The target is a DUF4406 domain-containing protein.

Target sequence: MKVYISGRISGRPLEEARREFRAAEVKIRRFGLRPVSPMQNGLAPAADWAEHMGRDITLLLRCEAIYMLPQWQKSEGATLEYLIARQRRMRIFLAETFEAHARFDNTQKRRV

Starting nanobody, numbered sequentially along its chain: QVQLVETGGGLVQPGGSLRLSCTASGFTFSDLLMNWVRQAPGKGLEWLSSISRSGSLKLYADSVKGRFTISRDNAKNTLYLQMNSLQPDDTAVYFCAKLSETTPDGAVYYWGQGTQVTVSS

Predicted complex (target, then binder):
Amino acid sequence: MKVYISGRISGRPLEEARREFRAAEVKIRRFGLRPVSPMQNGLAPAADWAEHMGRDITLLLRCEAIYMLPQWQKSEGATLEYLIARQRRMRIFLAETFEAHARFDNTQKRRV
Amino acid sequence: QVQLVETGGGLVQPGGSLRLSCTASGFTFSDLLMNWVRQAPGKGLEWLSSISRSGSLKLYADSVKGRFTISRDNAKNTLYLQMNSLQPDDTAVYFCAKLSETTPDGAVYYWGQGTQVTVSS
Repeated sequence: MKVYISGRISGRPLEEARREFRAAEVKIRRFGLRPVSPMQNGLAPAADWAEHMGRDITLLLRCEAIYMLPQWQKSEGATLEYLIARQRRMRIFLAETFEAHARFDNTQKRRV
Repeated sequence: QVQLVETGGGLVQPGGSLRLSCTASGFTFSDLLMNWVRQAPGKGLEWLSSISRSGSLKLYADSVKGRFTISRDNAKNTLYLQMNSLQPDDTAVYFCAKLSETTPDGAVYYWGQGTQVTVSS
């Protein structure tokens, strides 16, 4: 199963983003899944936002699941990728609960 | 403590309109994508709509697209759902929700007590 990694890249030190995406790749591989990272989309870091978003959406749409890094909701690009994944009914993982989520089948619970 | 309080439900005739409100506290509302979901009698939870933190991106389930409008007022920590052209199949408890955890099939929501919407002739 191919899993697209989504999170904030712009507006932060590039090396910090690279480390966070690589840590997610390691975690996803540990569970026998195939990570796909926008950090390896073939574009220069300085390419404009539209070029990055278009290429990244292509990568996303070729995956079966999306993996949301912490604080992804602060990123316009990651929020758009999340909404695309919902529209496409892709499997959605959050980094905070990925290990538990990857082992469990379908459960939604109301919190009191 | 995270709290979500839904209001604005009630009894309405088919074709009628209602506006739901949700007041949030205990977290930074303006940082989060927010959602409306519902649960009809004897059915599971149904996702209806999402809105990005700024309100610039909105998504709707096919069952409500064109009839329902999600919006937010970050200064008031309030989420809204304008519901038009209501039909009996829209009868449910409506919840505003934020993402809390995920399961293999999707997101786990933190939601309020809900507000009942009943559409009957």

Nothing here is measured in a lab: structures and outcomes alike are a model's predictions.

Problem 1. What happens when P104I puts isoleucine in place of a proline in the binder's CDR3?

Solution. The variant is about as likely to bind as the start, by the model, so the start remains the best design so far. P104 rests against target H101, whereas I104 only grazes target R91 in a shifted pose. Neither proline's rigid ring nor its contact with H101 seems essential.

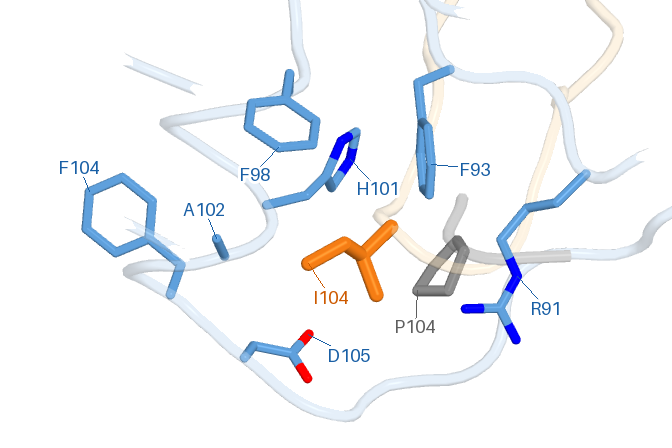
P104I with target residues including R91 and H101; in the close-ups the old side chain is gray, the new one orange and the target's residues blue. The close-ups each come from a single predicted structure, whose polar contacts are dashed; a bond that most other predictions lack is treated as absent in the text.

Problem 2. R53S shortens an arginine in CDR2 to serine. How does the design fare?

Solution. It is a better predicted binder, and R53S is carried forward. R53 lies against target K74, bringing like charges together, while S53 hydrogen-bonds to the backbone of target Q73. The pose shifts, and binder L59 and T102 lose their packing against target Q87 and L94, respectively. Relief of the repulsion and the new bond plausibly outweigh those losses.

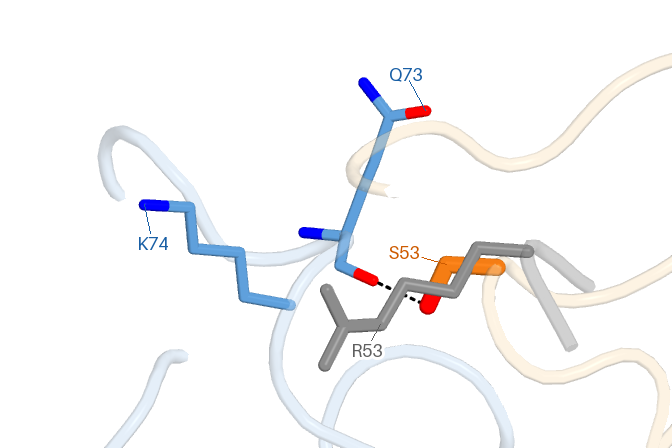
R53S beside target Q73 and K74.

Problem 3. What follows when L57E turns a CDR2 leucine into glutamate?

Solution. By the model, the variant is far less likely to bind than the best design so far, so leucine stays. L57 sits against target E76, T79, L80 and L83, a largely nonpolar helical patch with an acidic edge. The E57 variant cannot be placed reliably, so its contacts are unknown. A carboxylate here would probably be costly to bury and be repelled by E76.

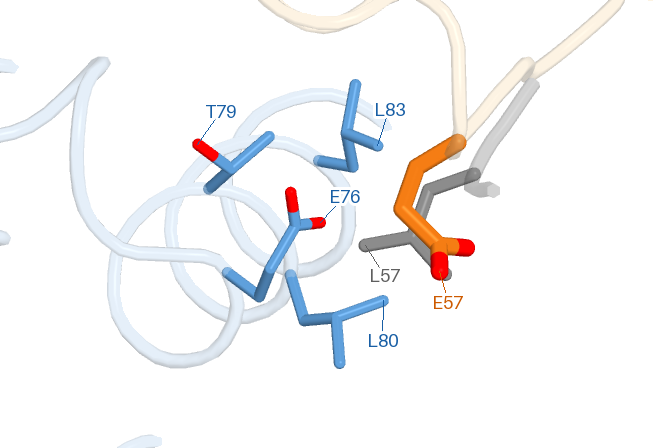
L57E with target E76, T79, L80 and L83.

Problem 4. Y109R exchanges a CDR3 tyrosine for arginine. What is the effect?

Solution. The result is a far poorer predicted binder and is set aside. Y109 hydrogen-bonds to target R86, and with R109 the model finds no dependable pose. Tyrosine's hydroxyl can accept a hydrogen bond from arginine, whereas a second arginine offers donors and a like charge, which may explain the drop.

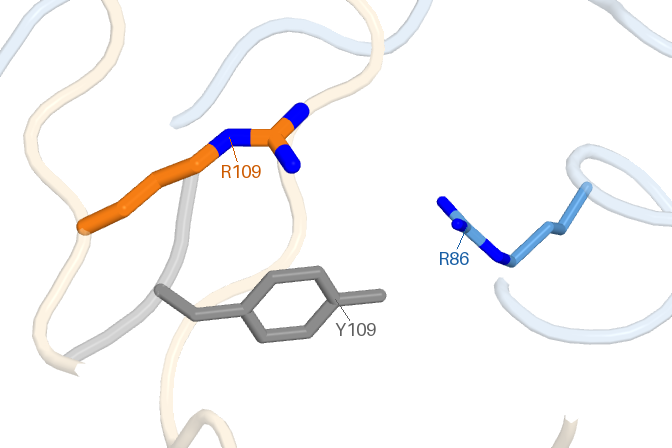
Y109R next to target R86.

Problem 5. In CDR1, L32N replaces leucine with a polar residue of similar size. How does it compare?

Solution. This step gives a poorer predicted binder, and L32 is retained. Both side chains lie against target Q73, though the pose moves and binder L45 and Y109 now meet target V112. The contacts alone do not explain the decline; leucine's particular nonpolar shape may seat the loop better.

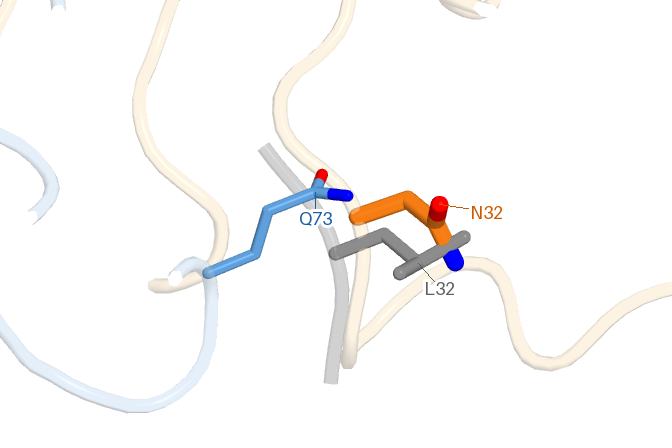
L32N alongside target Q73.

Problem 6. What does trimming a CDR1 aspartate with D31A do?

Solution. It leaves the design less likely to bind, by the model, so D31 stays. In the best design so far, D31 both touches target K74 and forms a salt bridge with it. A31 still touches the lysine, in an altered pose, but cannot pair with its charge. This suggests that the charge matters beyond simple contact.

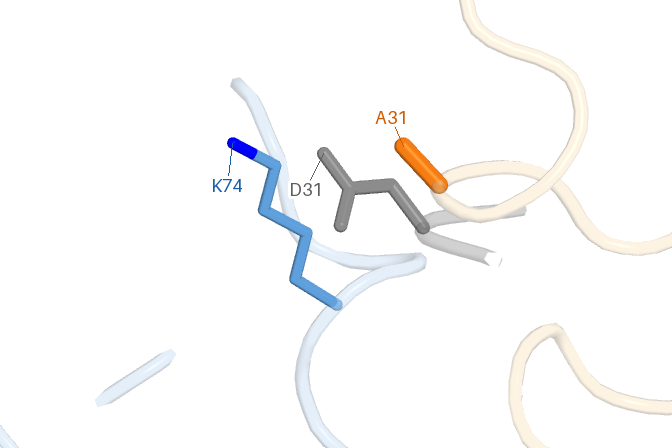
D31A near target K74.

Problem 7. L32K places a lysine in CDR1. How does the model rank it?

Solution. The variant is a poorer predicted binder and is not kept. Where L32 rests on target Q73, K32 yields no pose reliable enough to read contacts from. A long, charged side chain may be a poor substitute for compact leucine, especially with target K74 adjacent to Q73.

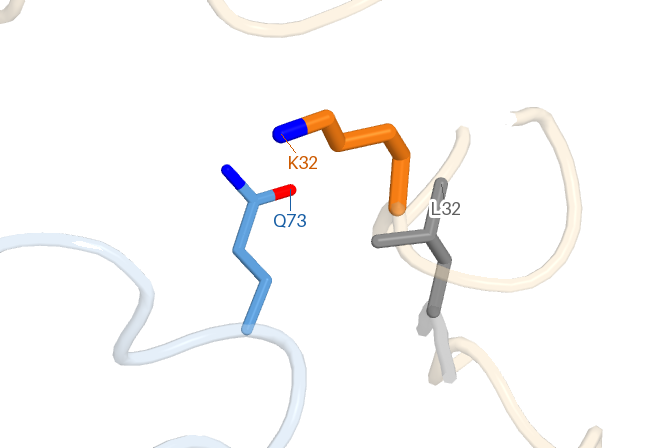
L32K with target Q73.

Problem 8. What if the same position becomes aromatic, through L32F?

Solution. The model rates the design less likely to bind, and leucine remains. F32 keeps the contact with target Q73, while a change of pose brings binder T102 against target L94 and binder P104 against target F93. Added contacts need not mean a better design. Since asparagine, lysine and phenylalanine all fall short, the position seems to favor leucine's size and shape as well as its nonpolar character.

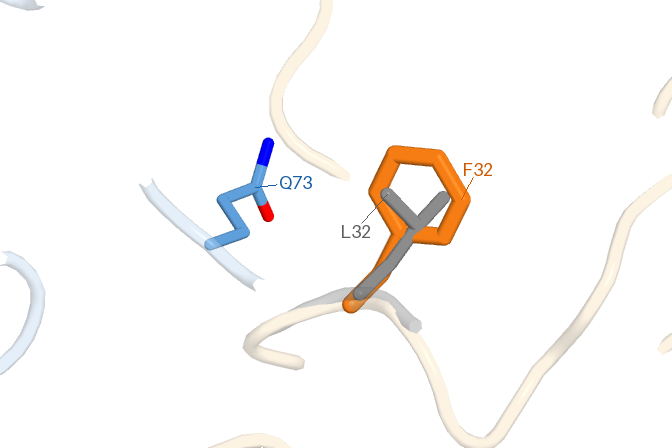
L32F beside target Q73.

Problem 9. S56R changes a CDR2 serine to arginine. What comes of it?

Solution. This is a far better predicted binder, making R53S+S56R the best design so far. S56 hydrogen-bonds to target E76, whereas R56 only brushes it. Binder L59 and T102 regain their packing on target Q87 and L94, while binder L33 and L57 lose theirs on target L83 and T79, respectively. These exchanges do not account for so large a gain. Attraction between arginine and the acidic E76, which can act without close contact, is a reasonable inference.

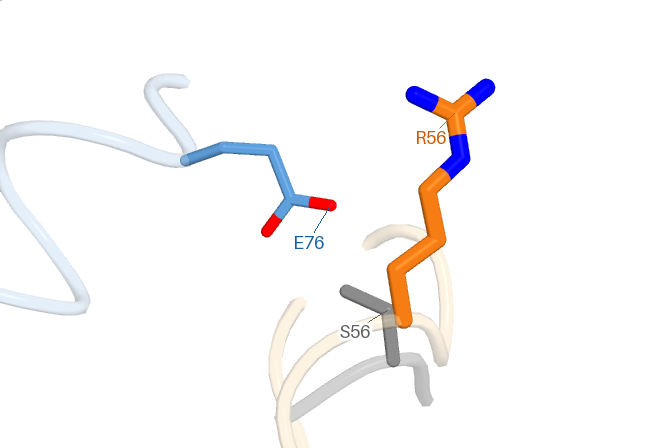
S56R next to target E76.

Problem 10. How does the design respond to L57N, which puts a neutral amide at the neighboring CDR2 position?

Solution. It becomes far less likely to bind, by the model, and the substitution is dropped. L57 rests on target L80; N57 instead hydrogen-bonds to target E76. Among other rearrangements, binder S52 loses its own bond to E76 and binder T102 its backbone bond to target H101, although binder L33, W47 and S52 gain packing. Taken with L57E, this suggests that the patch needs nonpolar cover, which a hydrogen bond does not replace.

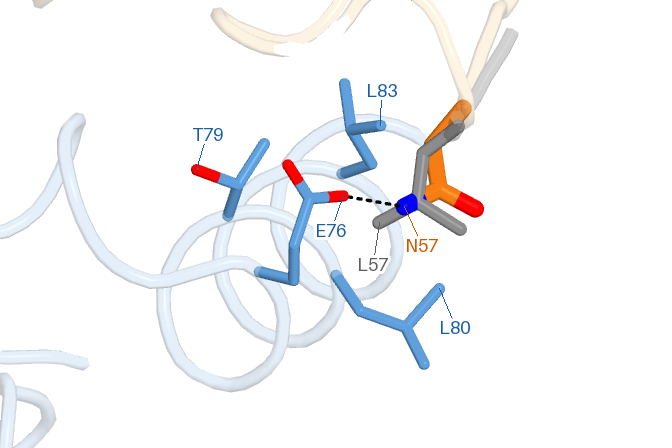
L57N among target E76, T79, L80 and L83.

Problem 11. S100W swaps a small CDR3 serine for tryptophan. What is the outcome?

Solution. A poorer predicted binder results, so S100 stays. Either residue makes only glancing contact with target L94, so the large ring adds little interface. Elsewhere, binder L33 gains contact with target L83 and binder S52 loses its hydrogen bond to target E76. The extra bulk may disturb the fit indirectly.

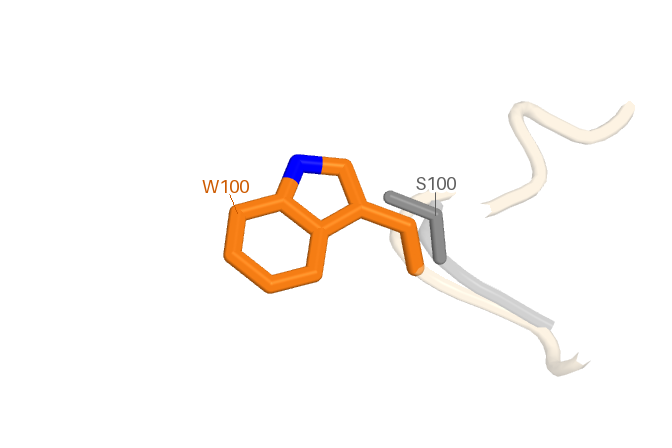
S100W, with no target residue close enough to be drawn.

Problem 12. What happens when R56N replaces the CDR2 arginine with asparagine?

Solution. By the model, the design is far less likely to bind, and R56 is kept. Both residues only skim target E76, and binder L57 and T103 even gain packing on target T79 and H101, so contacts do not explain the fall. Neutral serine and asparagine both trail arginine by a wide margin, which supports a role for positive charge near E76.

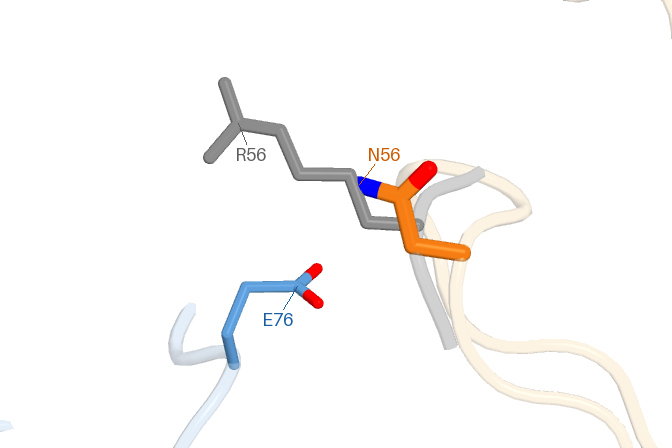
R56N near target E76.

Problem 13. E101D shortens an acidic CDR3 side chain by one carbon. What does this step do?

Solution. It makes a better predicted binder, and E101D joins the best design so far. Binder E101 has only marginal contact with target L94, T97 and H101. D101 nestles against target T97 and H101 and hydrogen-bonds to both, while the binder's framework W47 gains contact with target R86. With the charge unchanged, the benefit probably comes from where the shorter side chain holds its carboxylate.

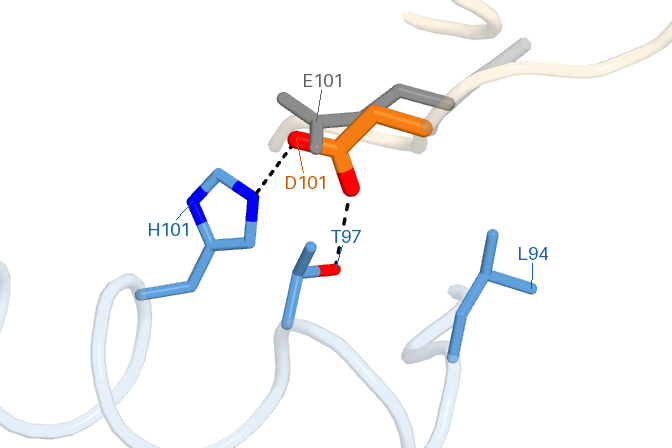
E101D with target L94, T97 and H101.

Problem 14. How does A107V, which enlarges a CDR3 alanine to valine, affect the design?

Solution. The variant is a comparable predicted binder, so A107 remains. Alanine scarcely reaches target Y82 and R86, whereas valine settles against R86. Meanwhile, binder S54 loses its hydrogen bond to target E76. The gain and loss may cancel, or both may matter little.

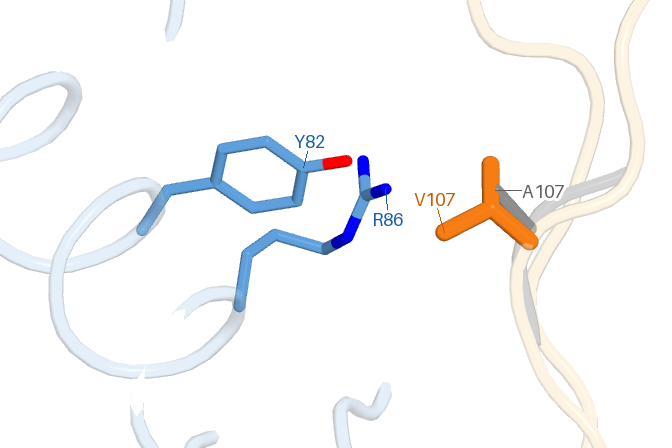
A107V alongside target Y82 and R86.

Problem 15. D101Y trades the CDR3 aspartate for tyrosine. Where does that leave the design?

Solution. It is less likely to bind, by the model, and D101 stays. The hydrogen bonds and packing with target T97 and H101 disappear, leaving Y101 in faint contact with target L94 and H101. Binder L57 gains contact with target L83, evidently without making up the loss. Like glutamate, tyrosine may be too long to place its polar tip well.

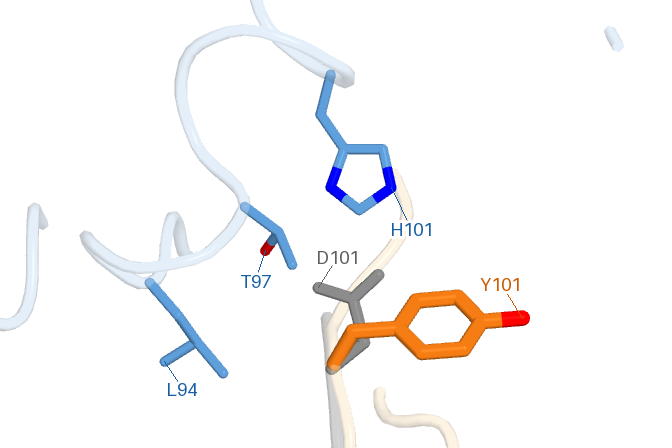
D101Y beside target L94, T97 and H101.

Problem 16. What is the effect of L99E, which turns a CDR3 leucine into glutamate?

Solution. The design is a poorer predicted binder, so L99 is retained. Leucine fits against target W72, Y82 and L94. E99 still lies on Y82, hydrogen-bonds to it and forms a salt bridge with target R86, but gives up W72 and L94. The new polar bonds probably fail to repay the lost hydrophobic contact and the cost of stripping water from a charge.

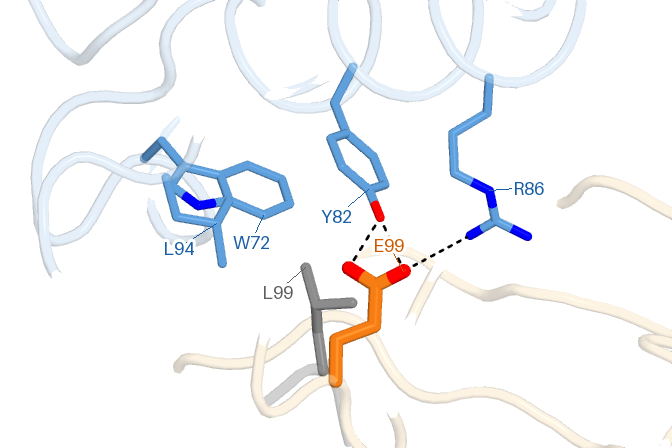
L99E among target W72, Y82, R86 and L94.

The best design of the series is R53S+S56R+E101D, a far better predicted binder than the start, with a confidently modelled interface.

Its sequence: QVQLVETGGGLVQPGGSLRLSCTASGFTFSDLLMNWVRQAPGKGLEWLSSISSSGRLKLYADSVKGRFTISRDNAKNTLYLQMNSLQPDDTAVYFCAKLSDTTPDGAVYYWGQGTQVTVSS

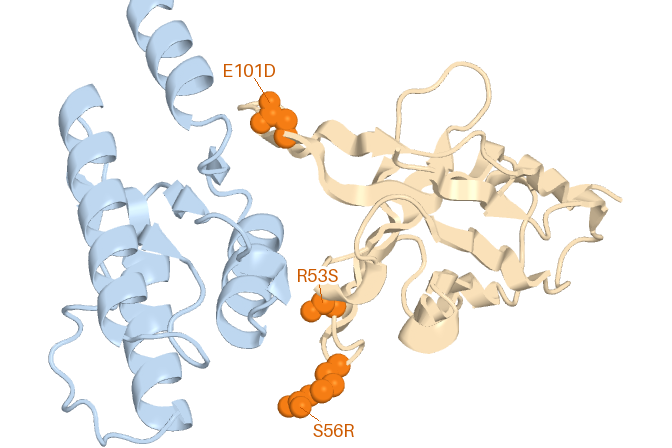
The final complex, with the target pale blue, the binder pale orange and the side chains that differ from the start as orange spheres.

Against this target, the predictions favor nonpolar side chains at two patches: binder L57 on target T79 and L80, and binder L99 on target W72, Y82 and L94. Leucine is also the preferred residue of those tried at binder position 32, against target Q73.

Around these patches they favor complementary charges, with binder D31 by target K74 and binder R56 by target E76, the latter pair forming a salt bridge in the final model. They also favor well-placed hydrogen bonds: from a small S53 to the backbone of target Q73, from a short D101 to target T97 and H101, and from Y109 to target R86. Binder L33, W47, S52, S54, L59 and T102 also make modelled contacts, but no step tests them. Positions 104 and 107 each tolerate the one substitution tried.

The predictions argue against polar or acidic replacements for the binder's interface leucines, arginine at 53 or 109 where it faces a basic target residue, loss of charge at 31 or 56, and bulky aromatics at 32, 100 or 101.